# Editing an antibody against the helix and strands of a bacterial toxin

The surface this antibody Fv covers is a short helix lying beside several strands and a strongly acidic turn. Hydrophobic side chains line the seam between helix and strands, with charged ones at its edges. The target is a toxin from Pseudomonadota, or possibly one domain of it.

Target sequence: MGIGLAECAEAIREGRLLDQLESTNYPGQKIAVVEHNGYAFAVPYVENDEEIFLKTAFPSRKLTRKYLRN

Starting antibody: VH: EVQLQESGPGLAKPSQTLSLTCSVTGSSDIFFSWNWIRKFPGNKLEYMGYIRSDGNTYYNPSLKSQISITRDTSKNHYYLQLNSVTTEDTATYYCARNILLIGELDVWGTGTTVTVSS VL: DIVLTQSPASLPVSLGQRATISCRASKSLLYGSISALHWYQQKPGQPPKPLIYLVSNLESGVPARFSGSGSGTDFTLNIHPVEEEDAATYYCQHYHNRRLTFGGGTKLEIK

Backbone model:
């Protein structure tokens, strides 16, 4: 189970945006990496000239290991 | 911690250009925009427009011919120009940060009041 | 364009009672499973203060006597029990597709 938009917004508002990545599967889609409760979540989003749209966020053990574990 | 503070002339005459500054402390990223809102006598709020951290702007269509929002990234300052003001532009002007993911104005400045009169 | 209509414009209420503030949208605010409808409190001489985001989520530090609900076109801010410090003007706000709009405000007064 992923986290919702409210949790993502809270994470970003609190400075828990860890990185921004390009999607390999969807041209034009980007991935925000946010920390929530000690885990890294991948948050796919699309950005155009008008606004930023989030898609469903999901936890990632790989990203948690990369950004949060020493 | 993000803090915003407006400054402006306090008074303006009809037909002049109103120039306001929003001074920001704290970091920014692409998920925020920097917005101008005004409150009229009678407590009605009007959204005026934004500038994003990447320089992209949006203006309320009702103000499009009068408004310009710009930035100085080295000073972390954001500027509002409103051309050809009338007495109906008398308001308290706020800058505010919008978290674009949800469209919430989560941090506000203290406001600066501008009176437009002859 | 979406219009937000708040009612009532003025709401006198006794201490300890329930205050109910309505925000009605001219068309549905549901985009996918999300409504970007937010509430602000503004006291004289102060800027608006974020109160509730995404319909029902309380901002940090906001007492549990505040709650938000609603969907589609009809949204409600509830305050129960009303306390003296709640005297303020309350605004709803919507955001979609670069458009940010405010309701007309509801002035809560303590009788």
């Amino acid at each position: 189970m992923g986290i919702g938009l409210a949790e993502c917004a809270e994470a970003i508002r609190e400075g828990r945006l860890l990185d921004q990545l390009e999607s390999t599967n969807y041209p034009g889609q980007k991935i925000a990496v946010v920390e929530h409760n000690g885990y890294a979540f991948a948050v796919p989003y699309v950005e155009n000239d008008e606004e930023i749209f989030l898609k469903t966020a999901f936890p990632s053990r790989k990203l948690t290991r990369k950004y949060l574990r020493n | 911690e993000v803090q915003l503070q407006e400054s402006g002339p306090g008074l303006a005459k009809p037909s002049q250009t109103l120039s306001l500054t929003c001074s920001v402390t704290g970091s920014s990223d692409i998920f925020f925009s920097w917005n101008w809102i005004r409150k009229f006598p009678g407590n009605k709020l009007e959204y005026m427009g934004y500038i994003r951290s990447d320089g992209n702007t949006y203006y309320n269509p009702s103000l499009k011919s009068q408004i310009s929002i710009t930035r100085d990234t080295s000073k972390n300052h954001y500027y509002l120009q409103l051309n050809s003001v009338t007495t109906e532009d008398t308001a308290t002007y706020y800058c505010a940060r919008n978290i674009l993911l949800i469209g919430e104005l989560d941090v506000w400045g203290t406001g600066t009041t501008v009176t437009v009169s002859s | 364009d979406i219009v937000l209509t708040q009612s009532p414009a003025s709401l006198p209420v006794s201490l300890g009672q329930r205050a109910t503030i309505s925000c009605r949208a001219s068309k549905s605010l549901l985009y996918g499973s999300i409504s970007a409808l937010h509430w602000y409190q503004q006291k004289p001489g102060q800027p608006p203060k974020p109160l509730i985001y995404l319909v029902s989520n309380l901002e940090s530090g906001v007492p549990a006597r505040f709650s938000g609900s609603g969907s589609g076109t009809d949204f409600t801010l509830n305050i129960h029990p009303v306390e003296e410090e709640d005297a303020a003007t309350y605004y709803c706000q919507h955001y979609h597709n670069r458009r940010l709009t405010f309701g007309g405000g509801t002035k809560l007064e303590i009788k």

All structures and binding effects here come from computation, and none has been measured. The prefixes H: and L: mark the antibody's heavy and light chains, each numbered sequentially, and residues without a prefix belong to the toxin. Each mutant is compared with the parent sequence, meaning the best design up to that point.

## H:aspartate 106 to phenylalanine

H:Asp106, in CDR-H3, rests against Arg13 of the toxin's helix. With phenylalanine here, the mutant is predicted to bind worse. No reliable complex emerges, but removing an acid beside an arginine is a plausible cause.

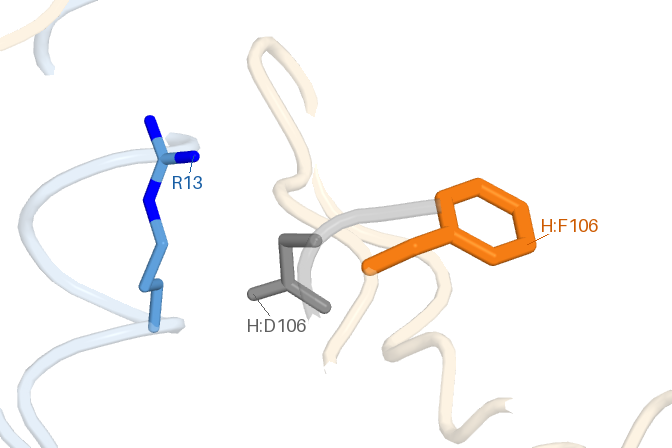
H:aspartate 106 to phenylalanine near Arg13, overlaid on the parent's pose, with the old side chain gray, the new one orange and toxin residues blue. The close-ups each come from a single predicted structure, whose polar contacts are dashed; some don't hold up in repeat predictions, and the text doesn't count them.

## H:phenylalanine 31 to tyrosine, H:arginine 52 to lysine, H:leucine 101 to aspartate

H:Phe31 in CDR-H1 sits among Ile12, Leu17, Ala32, Tyr45 and Ile52. H:Arg52 in CDR-H2 forms a salt bridge with Glu47, and H:Leu101 in CDR-H3 meets Cys8, Ile12 and Leu54.

This mutant comes out behind in the prediction, with its placement uncertain. Burying a carboxylate in the hydrophobic seam is probably costly, though the other edits may contribute.

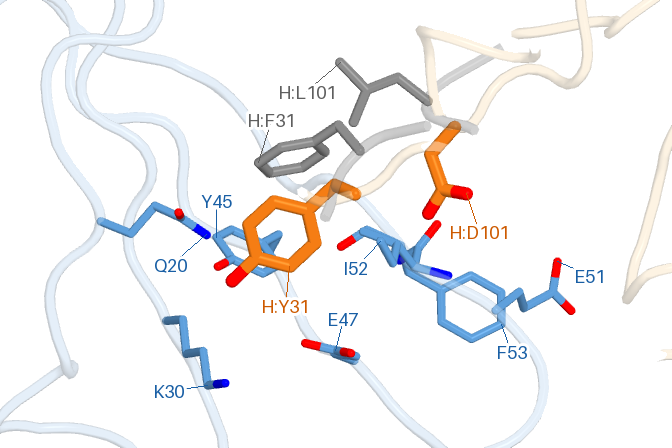
H:phenylalanine 31 to tyrosine and H:leucine 101 to aspartate, overlaid on the parent's pose near Gln20, Tyr45, Glu47 and Ile52.

## H:isoleucine 30 to asparagine

H:Ile30 in CDR-H1 leans on Gln20. Asparagine leaves predicted binding about the same and is not kept. It only grazes Gln20, while L:Asn97 reaches Asp49 and H:Phe31 and H:Ile99 give up some hydrophobic contact. These shifts may cancel.

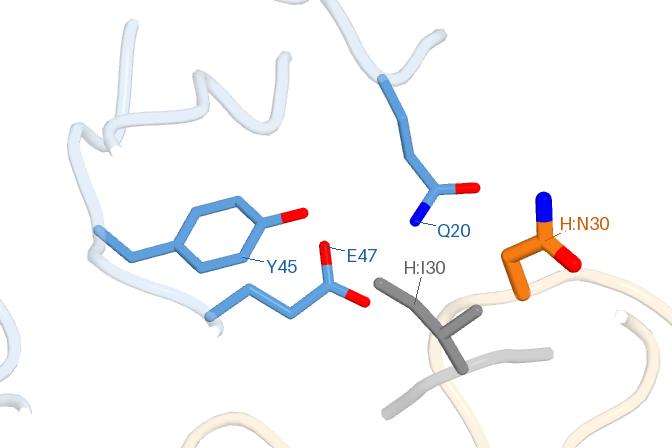
H:isoleucine 30 to asparagine, with Gln20, Tyr45 and Glu47.

## H:aspartate 29 to asparagine, H:serine 53 to glycine, H:leucine 101 to valine

H:Asp29 in CDR-H1 touches Leu17, H:Ser53 in CDR-H2 has no lasting toxin contact, and H:Leu101 occupies the seam.

The prediction is level, so the parent sequence stays. H:Asn29 still meets Leu17 and H:Gly53 touches nothing consistently. H:Val101 keeps Leu54 but trades Cys8 and Ile12 for Leu5 and Ala9, suggesting some latitude in how the seam is filled.

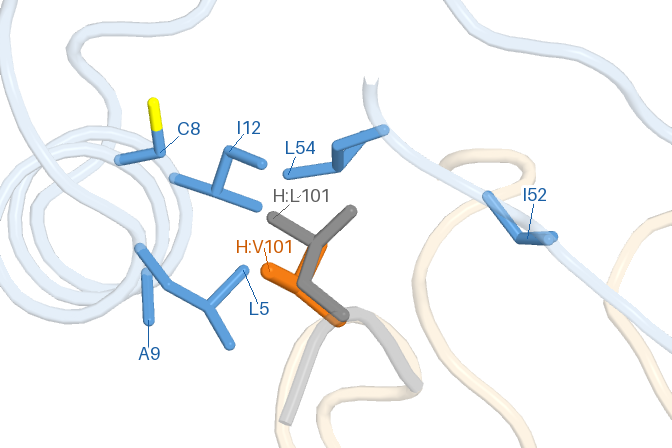
H:leucine 101 to valine, with Leu5, Cys8, Ala9, Ile12 and Leu54.

## H:phenylalanine 31 to tyrosine, L:isoleucine 34 to leucine, L:tyrosine 53 to aspartate

H:Phe31 fills its hydrophobic pocket. On the helix, L:Ile34 of CDR-L1 contacts Leu5 and the framework residue L:Tyr53 covers Ala6.

Predicted binding is worse, and the model cannot settle on a complex. The pocket may resist an added hydroxyl, or aspartate may cover the helix poorly. The mutant cannot separate these possibilities.

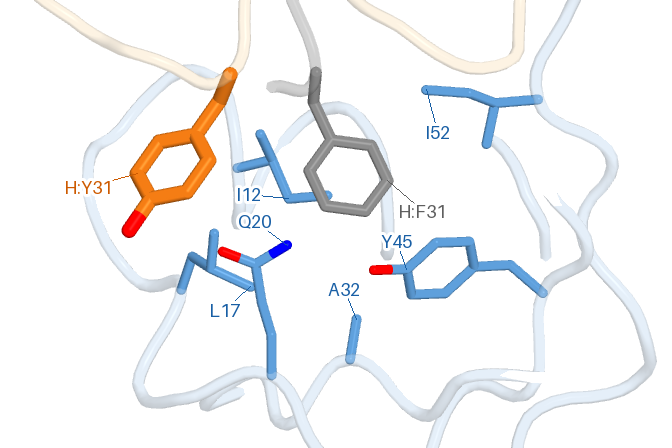
H:phenylalanine 31 to tyrosine, overlaid on the parent's pose among Ile12, Leu17, Ala32, Tyr45 and Ile52.

## H:leucine 101 to phenylalanine

Here only the leucine against Cys8, Ile12 and Leu54 changes. The mutant ties in the prediction and is set aside.

The ring adds Leu5 and Ala9, L:Tyr53 reaches Arg13, and L:Arg98 forms a salt bridge with Glu50. However, H:Ile99 loses Ala9 and Ile12, so the ring may largely be taking over its neighbor's work.

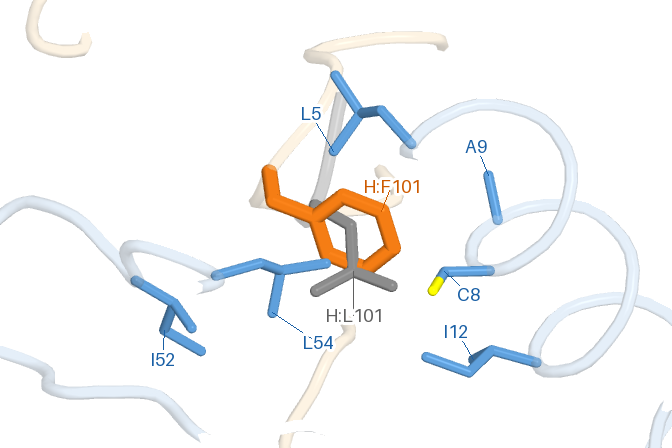
H:leucine 101 to phenylalanine, with Leu5, Cys8, Ala9, Ile12 and Leu54.

## H:arginine 97 to serine, H:leucine 101 to phenylalanine, L:arginine 98 to phenylalanine

H:Arg97 in CDR-H3 brushes Arg13, H:Leu101 lies in the seam, and L:Arg98 in CDR-L3 rests on Glu50.

The combination is predicted to bind worse and has no dependable docking position. Since H:Phe101 alone is neutral, suspicion falls on the lost arginines. One faces the acidic turn, and the other may support CDR-H3.

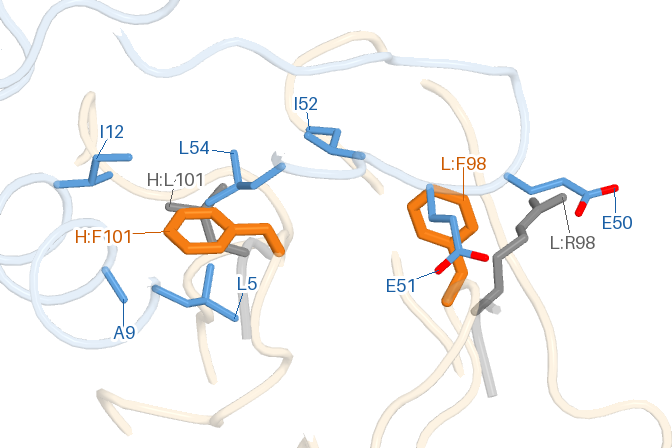
H:leucine 101 to phenylalanine and L:arginine 98 to phenylalanine, overlaid on the parent's pose near Ile12, Glu50, Glu51 and Leu54.

## H:aspartate 29 to asparagine, H:leucine 101 to phenylalanine, L:arginine 98 to lysine

The outgoing residues touch Leu17, the seam and Glu50, respectively. This mutant comes out ahead in the prediction and becomes the parent sequence.

H:Asn29 stays on Leu17. H:Phe101 again adds Leu5 and Ala9 as H:Ile99 withdraws and L:Tyr53 reaches Arg13. L:Lys98 makes a salt bridge with Glu50 and a backbone hydrogen bond with Glu51. Better pairing with the acidic turn may help, but the lysine is never tested alone.

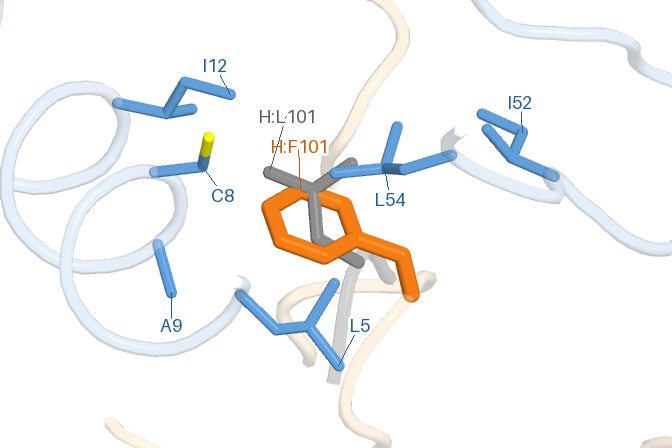
H:leucine 101 to phenylalanine, with Leu5, Cys8, Ala9, Ile12, Ile52 and Leu54.

## H:arginine 52 to glutamine, H:asparagine 56 to tyrosine, H:glutamate 104 to alanine

H:Arg52 pairs with Glu47 and hydrogen-bonds to the backbone of Asn48 and Asp49. Nearby, H:Asn56 skims Asp49, while H:Glu104 in CDR-H3 pairs with Arg13.

The mutant falls behind in the prediction, without a trustworthy complex. Removing salt bridges at both edges of the site is the likely reason.

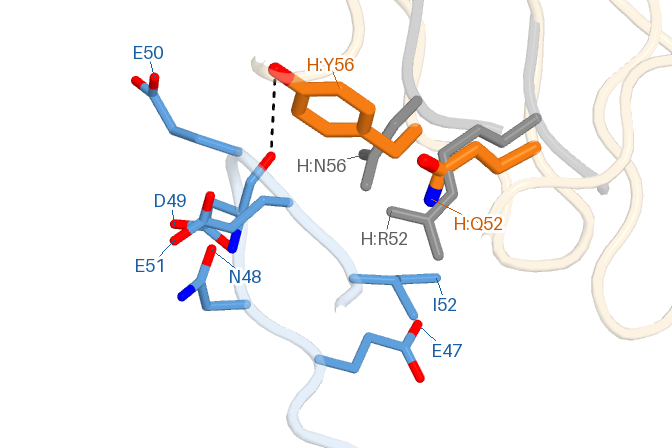
H:arginine 52 to glutamine and H:asparagine 56 to tyrosine, with Glu47, Asn48, Asp49 and Glu50.

## H:asparagine 56 to glutamine, H:phenylalanine 101 to glutamine, L:tyrosine 53 to aspartate

H:Asn56 lies at the fringe by Asp49, and H:Phe101 spans the seam. L:Tyr53 covers Ala6 and Arg13, hydrogen-bonding to the latter.

This mutant is predicted to bind far worse. Its placement is unresolved, but swapping both rings for polar groups probably strips away much of the packing along the helix.

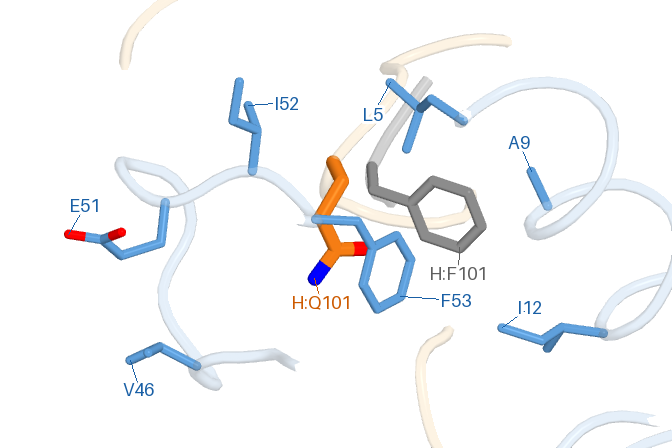
H:phenylalanine 101 to glutamine, with Leu5, Ala9, Ile12 and Ile52.

## H:phenylalanine 101 to isoleucine, L:asparagine 97 to tyrosine, L:lysine 98 to arginine

H:Phe101 fills the seam. In CDR-L3, L:Asn97 grazes Glu51 and L:Lys98 engages Glu50 and Glu51.

The prediction puts this mutant behind. H:Ile101 exchanges Ile12 for Ile52, and L:Tyr97 lies against Glu51. L:Arg98 touches Glu50 but lacks the lysine's salt bridge and backbone bond, a loss that may outweigh the tyrosine's contact.

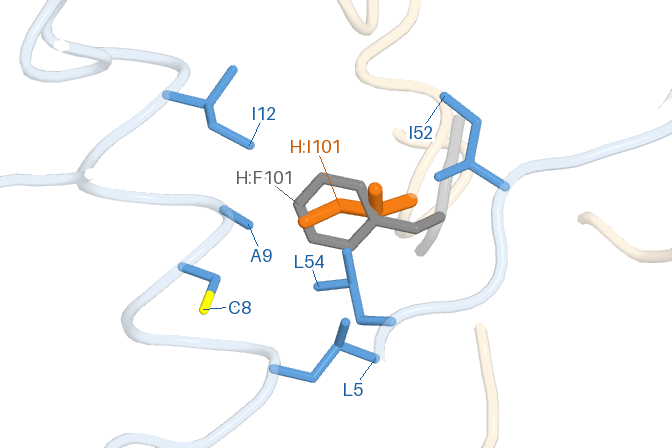
H:phenylalanine 101 to isoleucine, with Leu5, Cys8, Ala9, Ile12, Ile52 and Leu54.

## H:isoleucine 30 to asparagine, L:serine 35 to threonine, L:asparagine 97 to serine

In the current parent sequence, H:Ile30 touches Tyr45, L:Ser35 in CDR-L1 has no regular partner, and L:Asn97 just reaches Glu51.

The mutant is predicted to bind better, and all three edits carry forward. H:Asn30 hydrogen-bonds to Gln20 and L:Ser97 to Glu50, while L:Thr35 stays clear. Small polar groups seem to suit the rim, although H:Asn30 alone is neutral in the starting antibody, so the credit remains uncertain.

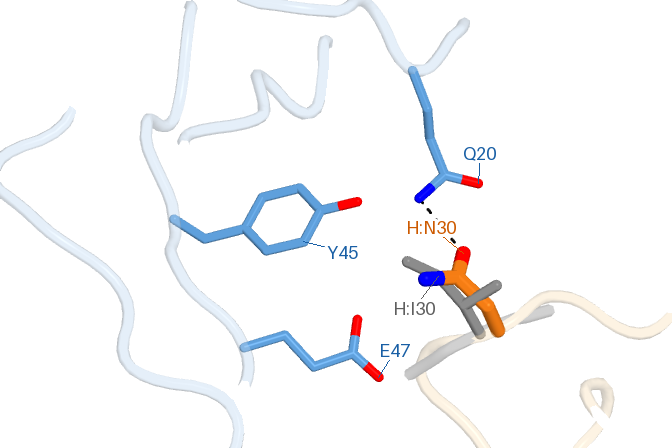
H:isoleucine 30 to asparagine, with Gln20, Tyr45 and Glu47.

## H:asparagine 98 to leucine

H:Asn98 in CDR-H3 makes no sustained contact with the toxin. With leucine, the mutant comes out ahead in the prediction and becomes the parent sequence.

The leucine also stays off the toxin, but H:Asp106 gains a salt bridge with Arg13. The effect is presumably indirect, perhaps through the loop's shape.

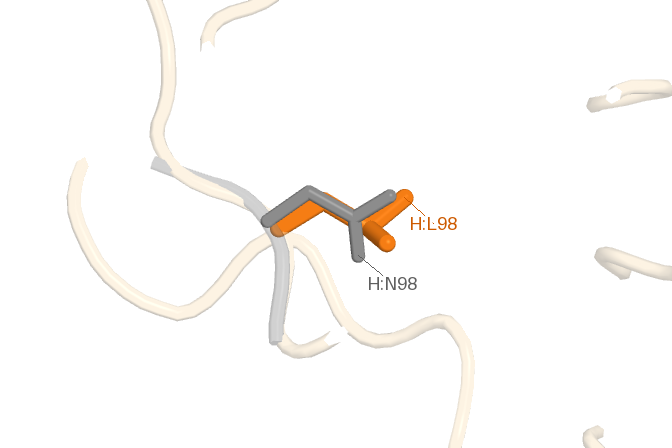
H:asparagine 98 to leucine, with no toxin residue close enough to draw.

## L:tyrosine 53 to glutamine

L:Tyr53 lies across Ala6 and Arg13. Glutamine alone sends the mutant far behind in the prediction.

It scarcely reaches either residue. H:Ile99 regains Ala9, but H:Phe101 loses Leu5, and the H:Asp106 salt bridge lapses into simple contact. The broad ring probably both covers the helix and positions Arg13, which would also fit the earlier mutants carrying aspartate here.

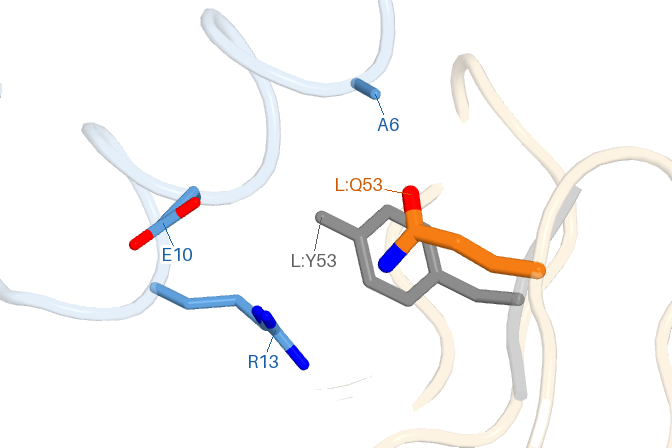
L:tyrosine 53 to glutamine, with Ala6, Glu10 and Arg13.

## H:asparagine 30 to serine, H:phenylalanine 32 to valine, H:phenylalanine 101 to tryptophan

H:Asn30 hydrogen-bonds to Gln20 and Glu47, H:Phe32 presses on Ile12, and H:Phe101 stretches from the helix to Ile52 and Leu54.

Predicted binding is far worse. H:Ser30 keeps only Gln20, and H:Val32 hardly meets Ile12. H:Trp101 leaves Leu5 and Ala9 for Ala32 and Val43. Despite small gains elsewhere, H:Phe31 loses Ile52 and H:Arg52 loses its backbone bonds. The larger ring may displace its neighbors, though the two shortened side chains could matter as much.

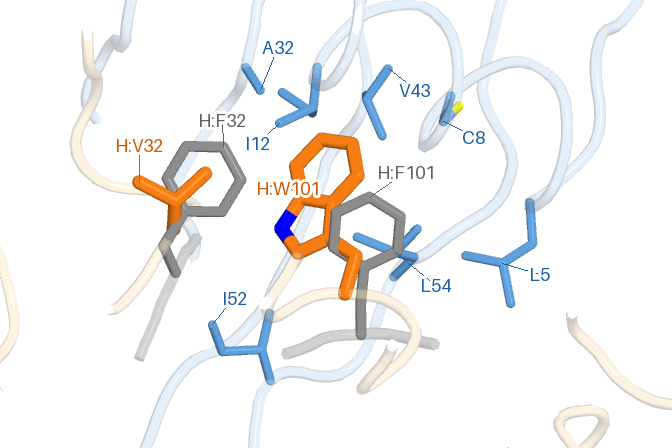
H:phenylalanine 101 to tryptophan and H:phenylalanine 32 to valine, with Ile12, Ala32, Val43, Ile52 and Leu54.

## H:phenylalanine 31 to valine, L:tyrosine 53 to valine, L:glutamate 59 to aspartate

H:Phe31 occupies its pocket, L:Tyr53 covers the helix, and L:Glu59 in CDR-L2 forms a salt bridge with Arg13.

This mutant is predicted to bind far worse, and no convincing complex forms. Each replacement keeps some of the original character but is shorter, so lost reach is a reasonable explanation.

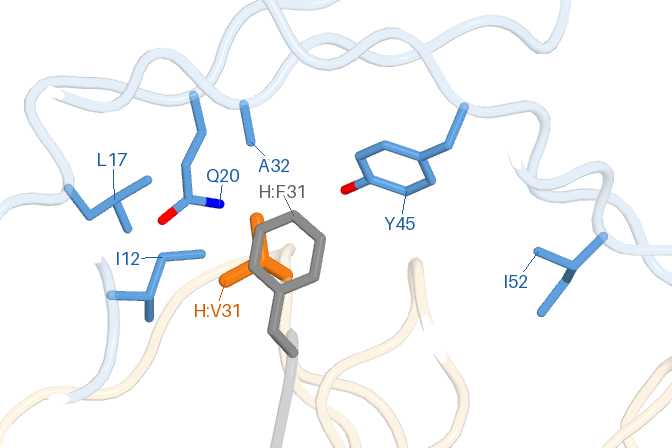
H:phenylalanine 31 to valine, with Ile12, Leu17, Ala32, Tyr45 and Ile52.

## H:tyrosine 50 to phenylalanine, L:isoleucine 34 to tyrosine, L:histidine 96 to glutamine

H:Tyr50 in CDR-H2 brushes Asp49, L:Ile34 contacts Leu5, and L:His96 in CDR-L3 skims Glu51.

The mutant comes out ahead in the prediction, and its edits are kept. H:Phe50 and L:Gln96 have no stable toxin contacts. L:Tyr34 holds Leu5, which H:Phe101 releases, and the unedited L:Tyr31 now lies against Glu51 and hydrogen-bonds to it. A better seating of CDR-L1 may explain the gain, but no edit is isolated.

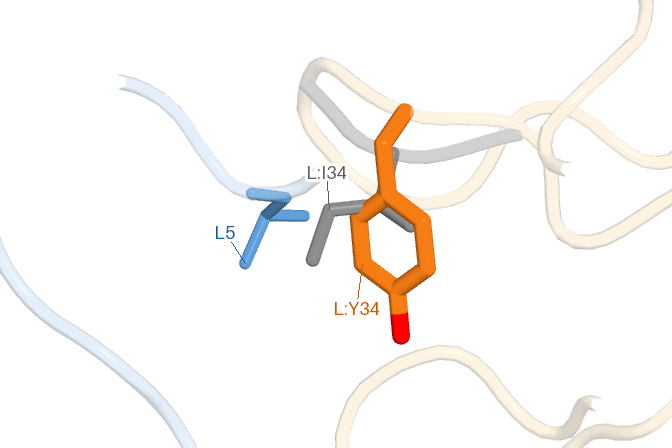
L:isoleucine 34 to tyrosine, with Leu5.

## The resulting antibody

That last mutant is the best overall. It is predicted to bind far better than the starting antibody, with a confidently modelled interface. Its changes are H:Asn29, H:Asn30, H:Phe50, H:Leu98, H:Phe101, L:Tyr34, L:Thr35, L:Gln96, L:Ser97 and L:Lys98.

Final antibody: VH: EVQLQESGPGLAKPSQTLSLTCSVTGSSNNFFSWNWIRKFPGNKLEYMGFIRSDGNTYYNPSLKSQISITRDTSKNHYYLQLNSVTTEDTATYYCARLILFIGELDVWGTGTTVTVSS VL: DIVLTQSPASLPVSLGQRATISCRASKSLLYGSYTALHWYQQKPGQPPKPLIYLVSNLESGVPARFSGSGSGTDFTLNIHPVEEEDAATYYCQHYQSKRLTFGGGTKLEIK

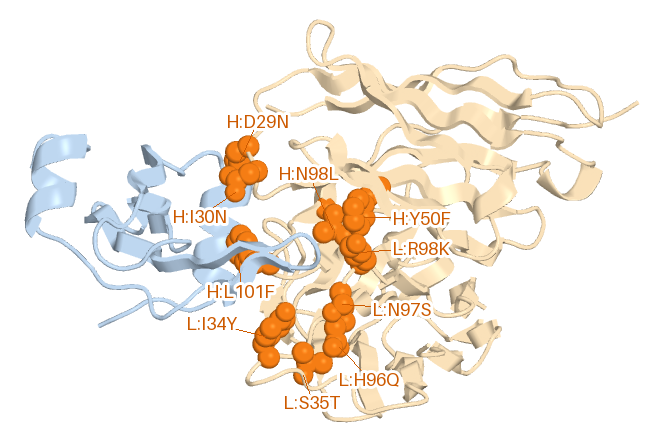
The final complex, with the toxin pale blue, the antibody pale orange and side chains that differ from the start as orange spheres.

## What this toxin wants from a binder

The predictions favor a hydrophobic center, with H:Phe31 in the pocket by Leu17 and Tyr45, H:Phe32 on Ile12, and H:Phe101 in the seam. Leucine and valine also serve at H:101 in the starting background.

On the helix, they favor tyrosine at L:53 over Ala6 and Arg13, the clearest preference shown by a single substitution at the interface. The acids H:Glu104, H:Asp106 and L:Glu59 surround Arg13. The acidic turn suits positive charge from H:Arg52 and L:Lys98, while H:Asn30, L:Tyr31 and L:Ser97 supply hydrogen bonds around the rim. Away from the toxin, leucine is preferred to asparagine at H:98.

The predictions argue against shrinking the aromatic anchors or removing charges that complement the toxin. They also disfavor tyrosine at H:31 and polar residues or tryptophan at H:101, though these warnings rest on mutants with several edits.